Minibinder variants against a Thermoproteaceae SWIM-type domain protein

The target was a SWIM-type domain-containing protein from Thermoproteaceae.

Target sequence: MQPSIEEKVKSFLLSLSRSLGVRIERVLDLYLYANPNNVRIVEVVERGGEIVGIRIAVKSEKRPDTWYYTAVGYYGAKCTCEGNTIGGKICKHILIGVITWNMIALLKQGREIDLTRLTWLNAGDKEV

Starting binder: MSESEKIKIWIQGIFTALGRLIGFIKDFKASGSKKDKKLAKEPEKEYKKIGRIAAELIKKNPKEYEALLP

The predicted pose of the binder on its target:
Amino acid sequence: MQPSIEEKVKSFLLSLSRSLGVRIERVLDLYLYANPNNVRIVEVVERGGEIVGIRIAVKSEKRPDTWYYTAVGYYGAKCTCEGNTIGGKICKHILIGVITWNMIALLKQGREIDLTRLTWLNAGDKEV
Amino acid sequence: MSESEKIKIWIQGIFTALGRLIGFIKDFKASGSKKDKKLAKEPEKEYKKIGRIAAELIKKNPKEYEALLP
């Protein structure tokens, strides 16, 4: 029996929680923030029929009129927020981008992104 | 990706998020733990918030919603 999209999302969030070393409740907060009021999909990047990354705009929690531009993919991640541009950190906006990217891959292509290919995620300084 | 396709993705994604949140609430209530029940109070608030976002998205985009119906 094929797992539902909801079960695939649950599995992905648990895997992300383990990869980040944080409680599932924190990952769930990021997941729920990834909604159309707070996130705009700017671009979906495909190579060889695979969704290999996305570009999004993410609304600032502290400054609601401010949007940060975030790119995530197997190639790397970047965000215009100060935590990333000045601090060099994997900010929560990048993590929201990873979650959004996974949802797009699931809904468009029926498969999760491969977290094991995100070597930059394990090496980076995280804002979690 | 066209704007209509993005809207369809968001409609599907937000219903998935509502389902996942229901699953989270059920898991905490089924545990019977006082700690788990305390955590369940805030997920119900989030469910109503996400539900309002879903309703607004559908209201603004009836063609995209209809295209996703069986």
């Amino acid at each position: 029996m094929q797992p539902s999209i909801e079960e695939k999302v649950k599995s992905f969030l648990l895997s992300l929680s383990r990869s980040l070393g944080v409680r599932i409740e924190r990952v769930l907060d990021l997941y729920l923030y990834a909604n159309p009021n707070n996130v705009r999909i700017v671009e979906v990047v495909e190579r060889g029929g695979e969704i290999v990354g996305i570009r999004i705009a993410v609304k600032s929690e502290k400054r609601p009129d401010t949007w940060y531009y975030t790119a995530v993919g197997y190639y790397g991640a970047k965000c215009t927020c100060e935590g990333n541009t000045i601090g060099g950190k994997i900010c929560k906006h990048i993590l929201i981008g990873v979650i959004t990217w996974n949802m797009i891959a699931l809904l468009k292509q029926g498969r999760e992104i491969d977290l094991t290919r995100l070597t930059w995620l394990n090496a980076g300084d995280k804002e979690v | 990706m066209s704007e209509s396709e993005k809207i369809k993705i968001w409609i599907q994604g937000i219903f998935t998020a509502l389902g996942r949140l229901i699953g989270f609430i059920k898991d905490f209530k089924a545990s019977g733990s006082k700690k788990d029940k305390k955590l369940a109070k805030e997920p119900e608030k989030e469910y109503k918030k996400i539900g309002r976002i879903a309703a607004e998205l559908i209201k603004k985009n009836p063609k995209e919603y209809e295209a996703l119906l069986p």

All structures and mutation effects described here were computed by prediction rather than measured.

1. The first candidate put I9Y and T16H into helix 1 of the starting binder, the initial incumbent. Ile9 had packed against target Leu107 and Lys108, and Thr16 against target Glu6 and Met103. Predicted binding was far weaker, with no reliable placement of the binder. Either ring may have crowded the interface, but their effects could not be separated.

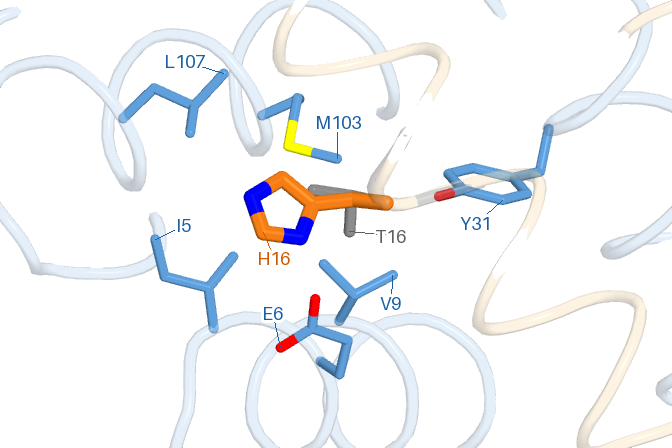
T16H near target Glu6 and Met103, with the old side chain gray, the new one orange and target residues blue. Here and below, any dashes link polar atoms that lie close in one sampled model; the text counts only contacts that most of the models share.

2. T16N alone replaced the threonine lying against target Glu6 and Met103. The candidate came out far behind in the prediction, and its pose was uncertain. Asparagine lacks threonine's β-branch and methyl group, which may have suited this partly nonpolar surface.

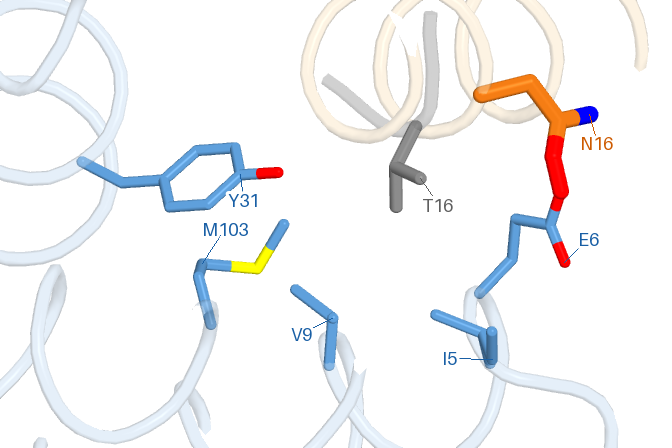
T16N with target Ile5, Glu6, Val9 and Met103.

3. M1D changed the binder's N-terminal loop residue, which had rested on target Val44 and Lys108. The mutation was expected to reduce affinity sharply. No dependable contacts emerged; a short carboxylate probably could not replace methionine's nonpolar packing, even beside a lysine.

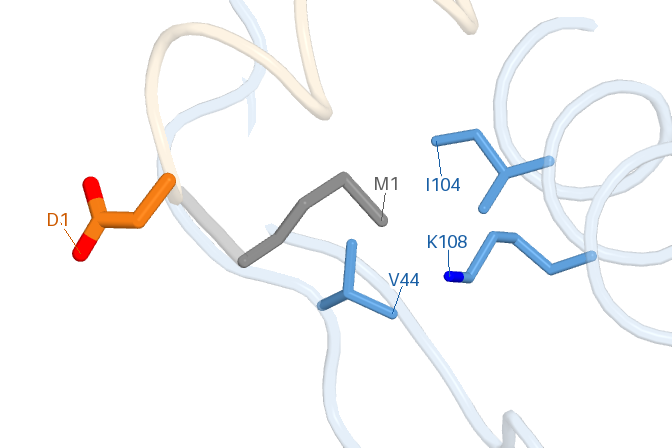
M1D laid onto the incumbent's pose, beside target Val44, Ile104 and Lys108.

4. A17S and S31G were combined in helix 1. Ala17 had packed on target Tyr31 and made a backbone hydrogen bond to it, while Ser31 had no consistent target contact. The modelled interface deteriorated greatly. Ser17 kept both interactions and added a hydrogen bond to Tyr31, and binder Ile14 and Thr16 gained contacts with target Pro36 and Val9, respectively. These contacts did not explain the loss, though both mutations could have made the helix less stable.

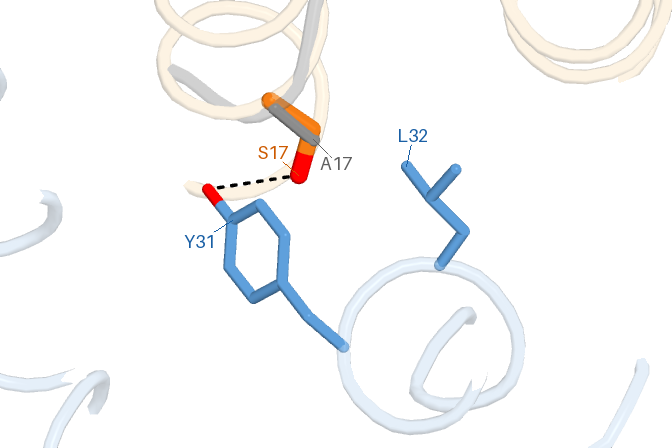
A17S with target Tyr31 and Leu32.

5. W10M replaced the helix 1 tryptophan that spanned target loop residues Ala34, Asn35 and Pro36 and strand residues Val39 and Ile41. Predicted binding was much weaker, and the binder had no well-defined position. A slender, flexible methionine probably could not cover the surface that the indole had.

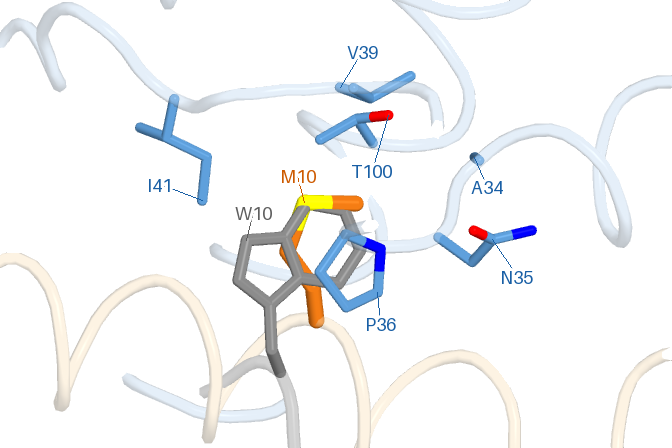
W10M among target Ala34, Asn35, Pro36, Val39 and Ile41.

6. K6F altered a helix 1 lysine that lay against target Ile41 and hydrogen-bonded to its backbone. This candidate fell far behind in the prediction and gave no trustworthy pose. A phenyl ring cannot donate a hydrogen bond, so the target strand may have lost a polar partner.

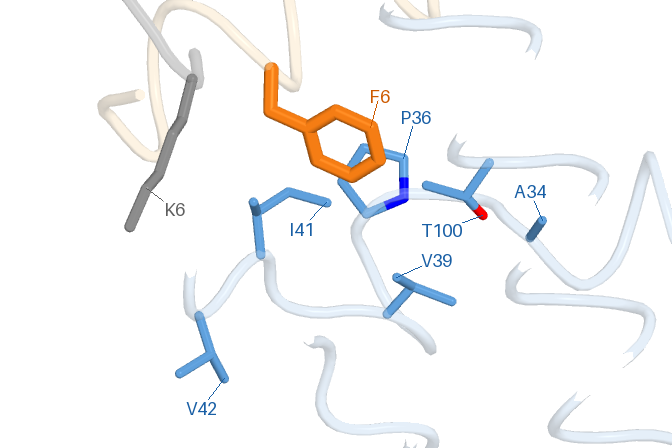
K6F near target Val39, Ile41 and Val42.

7. E5R reversed the charge of a helix 1 residue that only grazed target Lys108. Expected affinity dropped steeply, and the binding arrangement was unresolved. So slight a contact explained little, although attraction to Lys108 may have turned into repulsion.

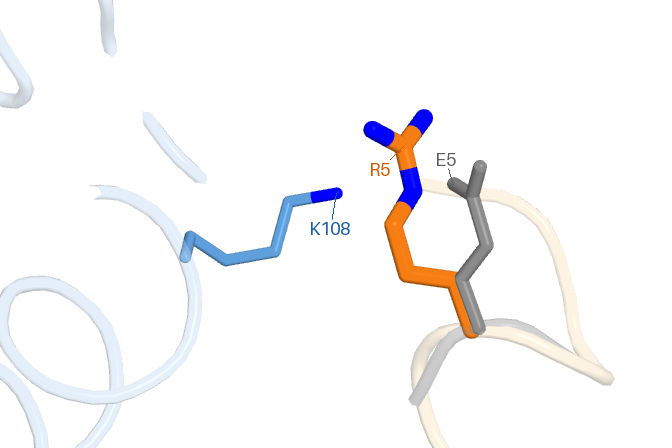
E5R superimposed on the incumbent's pose, with target Lys108.

8. W10Y put a phenol in place of the indole that covered target Ala34 to Pro36, Val39 and Ile41. The modelled interface deteriorated severely, leaving no contacts that could be trusted. An aromatic ring with a hydrogen-bond donor was apparently not enough here.

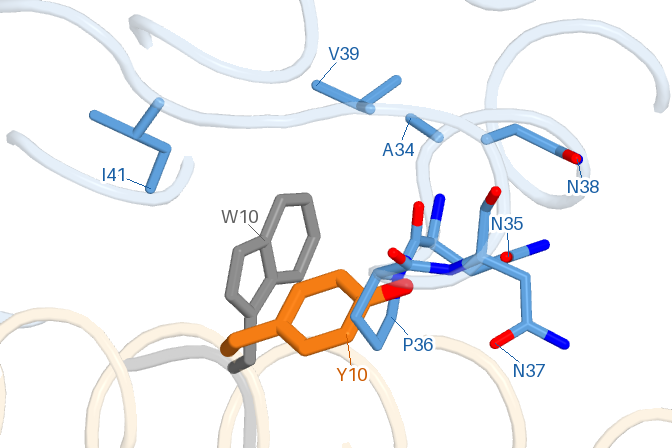
W10Y laid onto the incumbent's pose, with target Ala34 through Val39 and Ile41.

9. W10H changed the same tryptophan, together with E46Q in helix 2, where Glu46 had touched target Leu32. Predicted binding was far weaker, without a credible pose. The other position 10 variants made the small, polar histidine a plausible cause, but a contribution from E46Q could not be excluded.

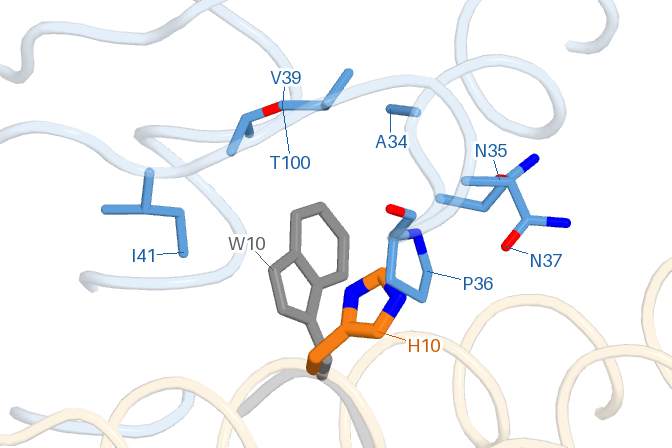
W10H placed in the incumbent's pose, near target Asn35, Pro36, Val39 and Ile41.

10. E5F and F24I were paired in helix 1. Glu5 had brushed target Lys108, and Phe24 had packed against target Leu28. The pair came out far behind in the prediction, and the binder's placement was unclear. Loss of the negative charge, loss of the aromatic ring's reach, or both could have been responsible.

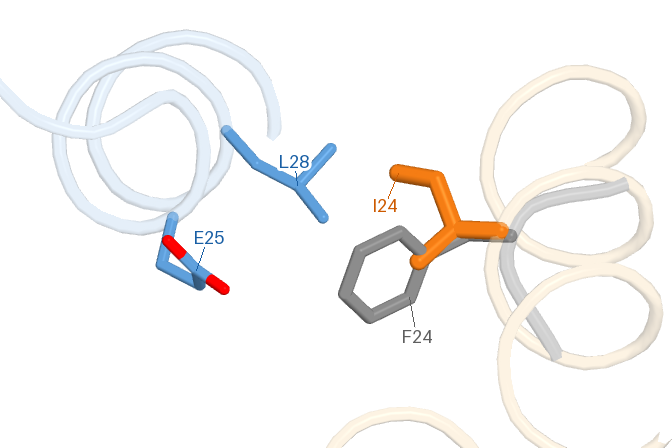
F24I overlaid on the incumbent's pose, with target Glu25 and Leu28.

11. W10F offered a single nonpolar ring to the target loop and strand that Trp10 had contacted. It was expected to reduce affinity greatly, and no reliable complex formed in the model. Together with the methionine and tyrosine results, this suggested that the site needed the full size and shape of the indole.

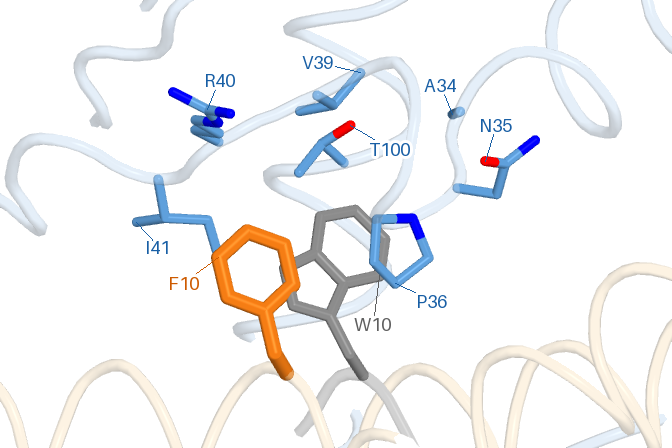
W10F beside target Ala34, Pro36, Val39 and Ile41.

12. I53L exchanged isomers in helix 2, where Ile53 had met target Pro36 and Asn37. Predicted binding was much weaker. The pose was too uncertain to explain so large an effect, though moving the branch point may have spoiled the fit against the loop. The starting binder remained the incumbent.

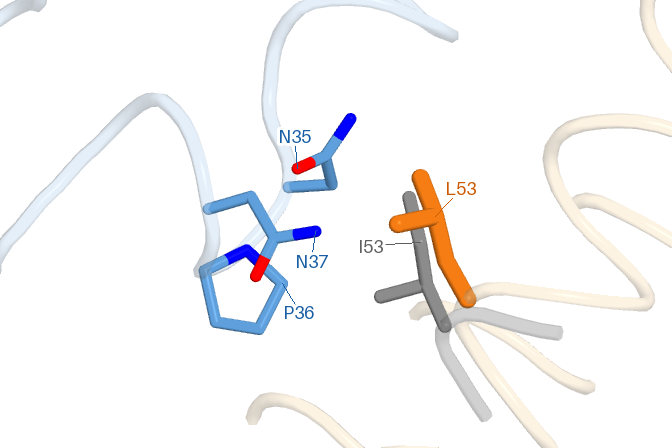
I53L with target Asn35, Pro36 and Asn37.

13. R20V replaced a helix 1 arginine that packed on target Lys10 and Tyr31, with its positive charge close to the lysine's. The modelled interface improved greatly. Val20 sat against target Glu6, Val9 and Tyr31. Binder Phe24 gained target Lys10 and Leu14, and contact with target Met103 passed from binder Thr16 to Trp10. Removing the repulsion and fitting a compact nonpolar group probably let the helix settle better. R20V was carried forward.

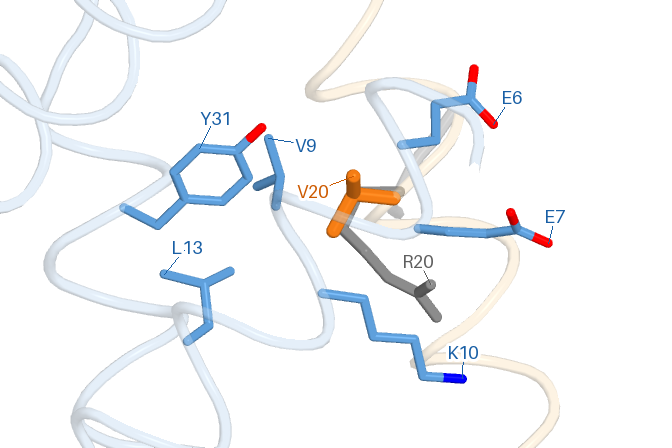
R20V among target Glu6, Val9, Lys10 and Tyr31.

14. G23L in helix 1 and E42K in helix 2 were added to the incumbent. Gly23 had scarcely reached target Lys10, and Glu42 had no persistent target partner. Predicted binding was stronger. Leu23 packed against target Glu6, Glu7 and Lys10, while Lys42 formed a salt bridge with target Asp29. Added packing and complementary charge could each have helped, but neither was tested alone. Both mutations were kept.

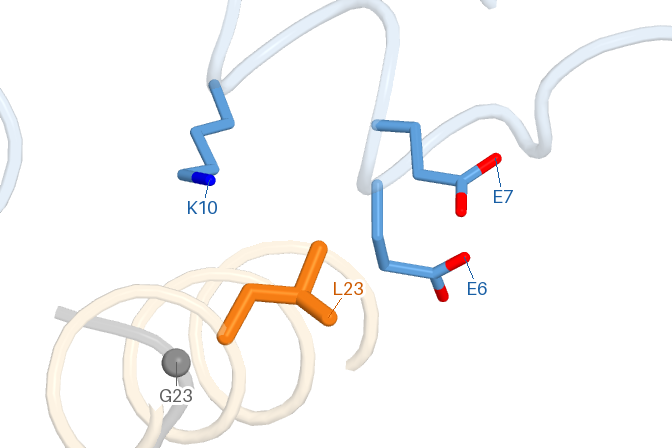
G23L with target Glu6, Glu7 and Lys10.

15. P43Y replaced a helix 2 proline that made no lasting contact with the target. The candidate came out ahead in the prediction and became the incumbent. Tyr43 lay against target Glu25, Leu28 and Leu32 and hydrogen-bonded to Asp29 and the Glu25 backbone. Binder Lys35 gained a salt bridge to target Glu25, while binder Phe28 and Ile53 lost target Leu28 and Pro36, respectively. Tyrosine's ring and hydroxyl seemed well matched to this mixed surface, and removing proline may also have steadied the helix.

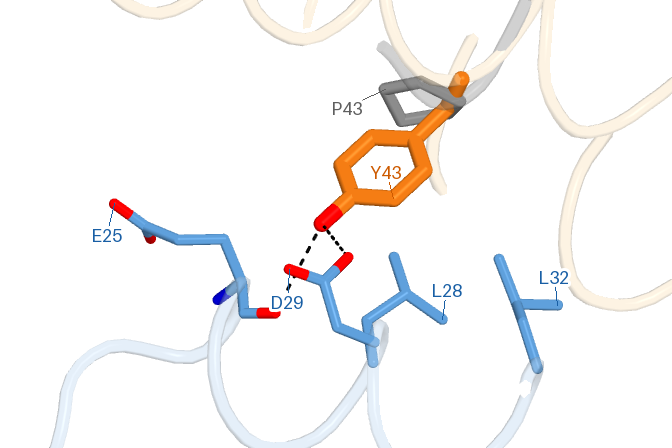
P43Y beside target Glu25, Leu28, Asp29 and Leu32.

16. G13Y and L23M were made in helix 1. Gly13 had only skimmed target Tyr31, Met103 and Leu107, and Leu23 had packed on target Glu6, Glu7 and Lys10. Predicted binding was about the same, so the incumbent stayed. Tyr13 contacted target Tyr31, Thr100 and Met103, and Met23 kept leucine's partners. Binder Thr16 traded target Glu6 for Met103 and Ile53 regained target Pro36, but binder Trp10 and Phe24 lost target Met103 and Leu13, respectively. The gains and losses may have cancelled.

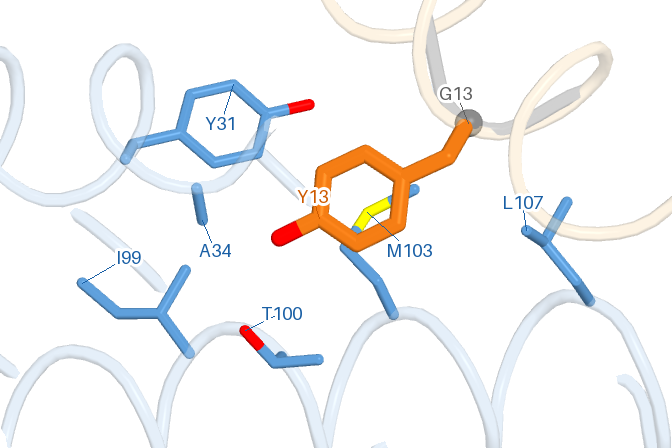
G13Y near target Tyr31, Thr100, Met103 and Leu107.

17. I9Y was tried alone, replacing the isoleucine against target Leu107 and Lys108. Expected affinity was essentially unchanged, and the mutation was not kept. Tyr9 reached target Ile41, Met103, Ile104 and Leu107. Binder Gln12 lost target Leu107, and binder Trp10, Thr16 and Ile53 changed partners as in candidate 16. The ring apparently redistributed packing without net benefit. Its tolerance hinted that T16H had mattered in candidate 1, although the background now differed.

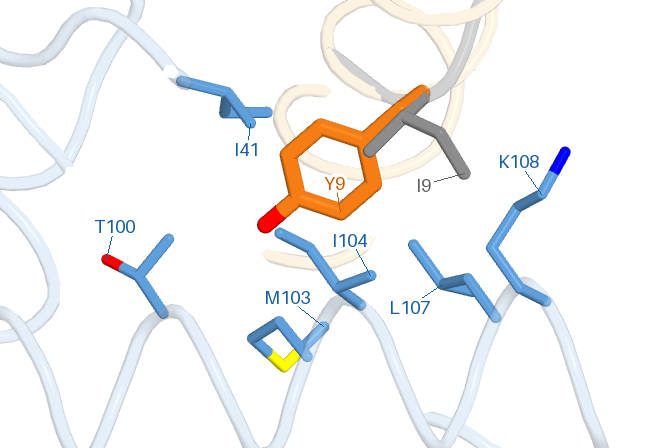
I9Y among target Ile41, Met103, Ile104 and Leu107.

18. I14L and T16I were combined in helix 1. Ile14 had lightly touched target Asn35 and Pro36, and Thr16 had rested on target Ile5 and Glu6. The candidate came out roughly level in the prediction and was set aside. Leu14 packed on target Pro36, and Ile16 on target Ile5, Val9 and Leu107. Binder Ile53 replaced Leu57 against Pro36, and binder Phe24 lost target Leu13. Isoleucine shares threonine's β-branch, which may explain its tolerance, though asparagine and histidine had been tried in a different background.

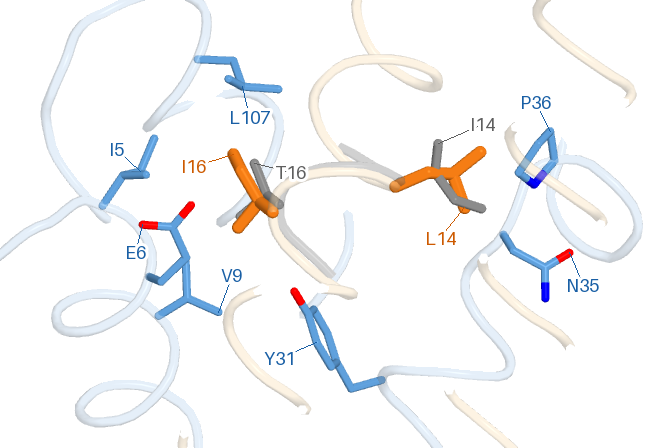
T16I and I14L with target Ile5, Val9, Pro36 and Leu107.

The best design overall was candidate 15, which carried R20V, G23L, E42K and P43Y. Its predicted binding was far stronger than the starting binder's, and its interface was modelled with confidence.

Final binder: MSESEKIKIWIQGIFTALGVLILFIKDFKASGSKKDKKLAKKYEKEYKKIGRIAAELIKKNPKEYEALLP

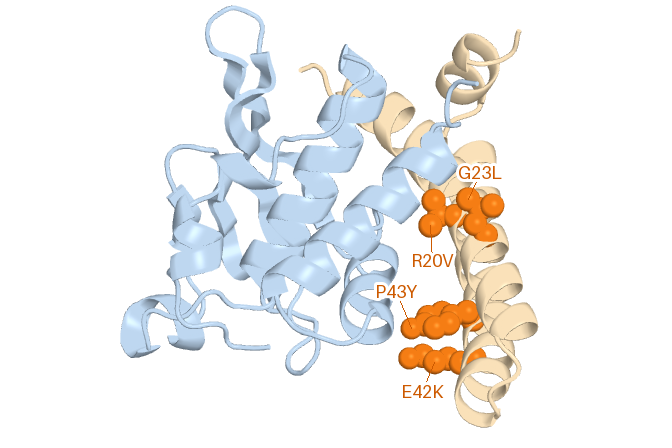
The final complex, with the target pale blue, the binder pale orange and the side chains that differ from the start as orange spheres.

The predictions favored a binder whose first helix carried most of the interface. It needed tryptophan at position 10 over the target's Ala34 to Ile41 segment and a compact nonpolar residue such as valine at 20, near target Val9 and Tyr31. The favored design also kept methionine at 1, a hydrogen-bonding lysine at 6 and β-branched residues at 16 and 53, although Ile53 no longer made steady target contact. Binder Ala17, Leu23 and Phe24 supplied further packing, but these positions were varied only in pairs. On helix 2, the predictions favored tyrosine at 43 against target Leu28 and Leu32, with binder Lys35 and Lys42 facing the target's acidic Glu25 and Asp29.

The features to avoid, as modelled, were a long, positively charged side chain beside target Lys10, smaller substitutes for binder Trp10, and the mutations M1D, E5R, K6F, T16N and I53L, along with the pairs A17S/S31G and E5F/F24I. Extra aromatic bulk at binder positions 9 and 13 brought new contacts but no predicted gain in the candidates that carried it.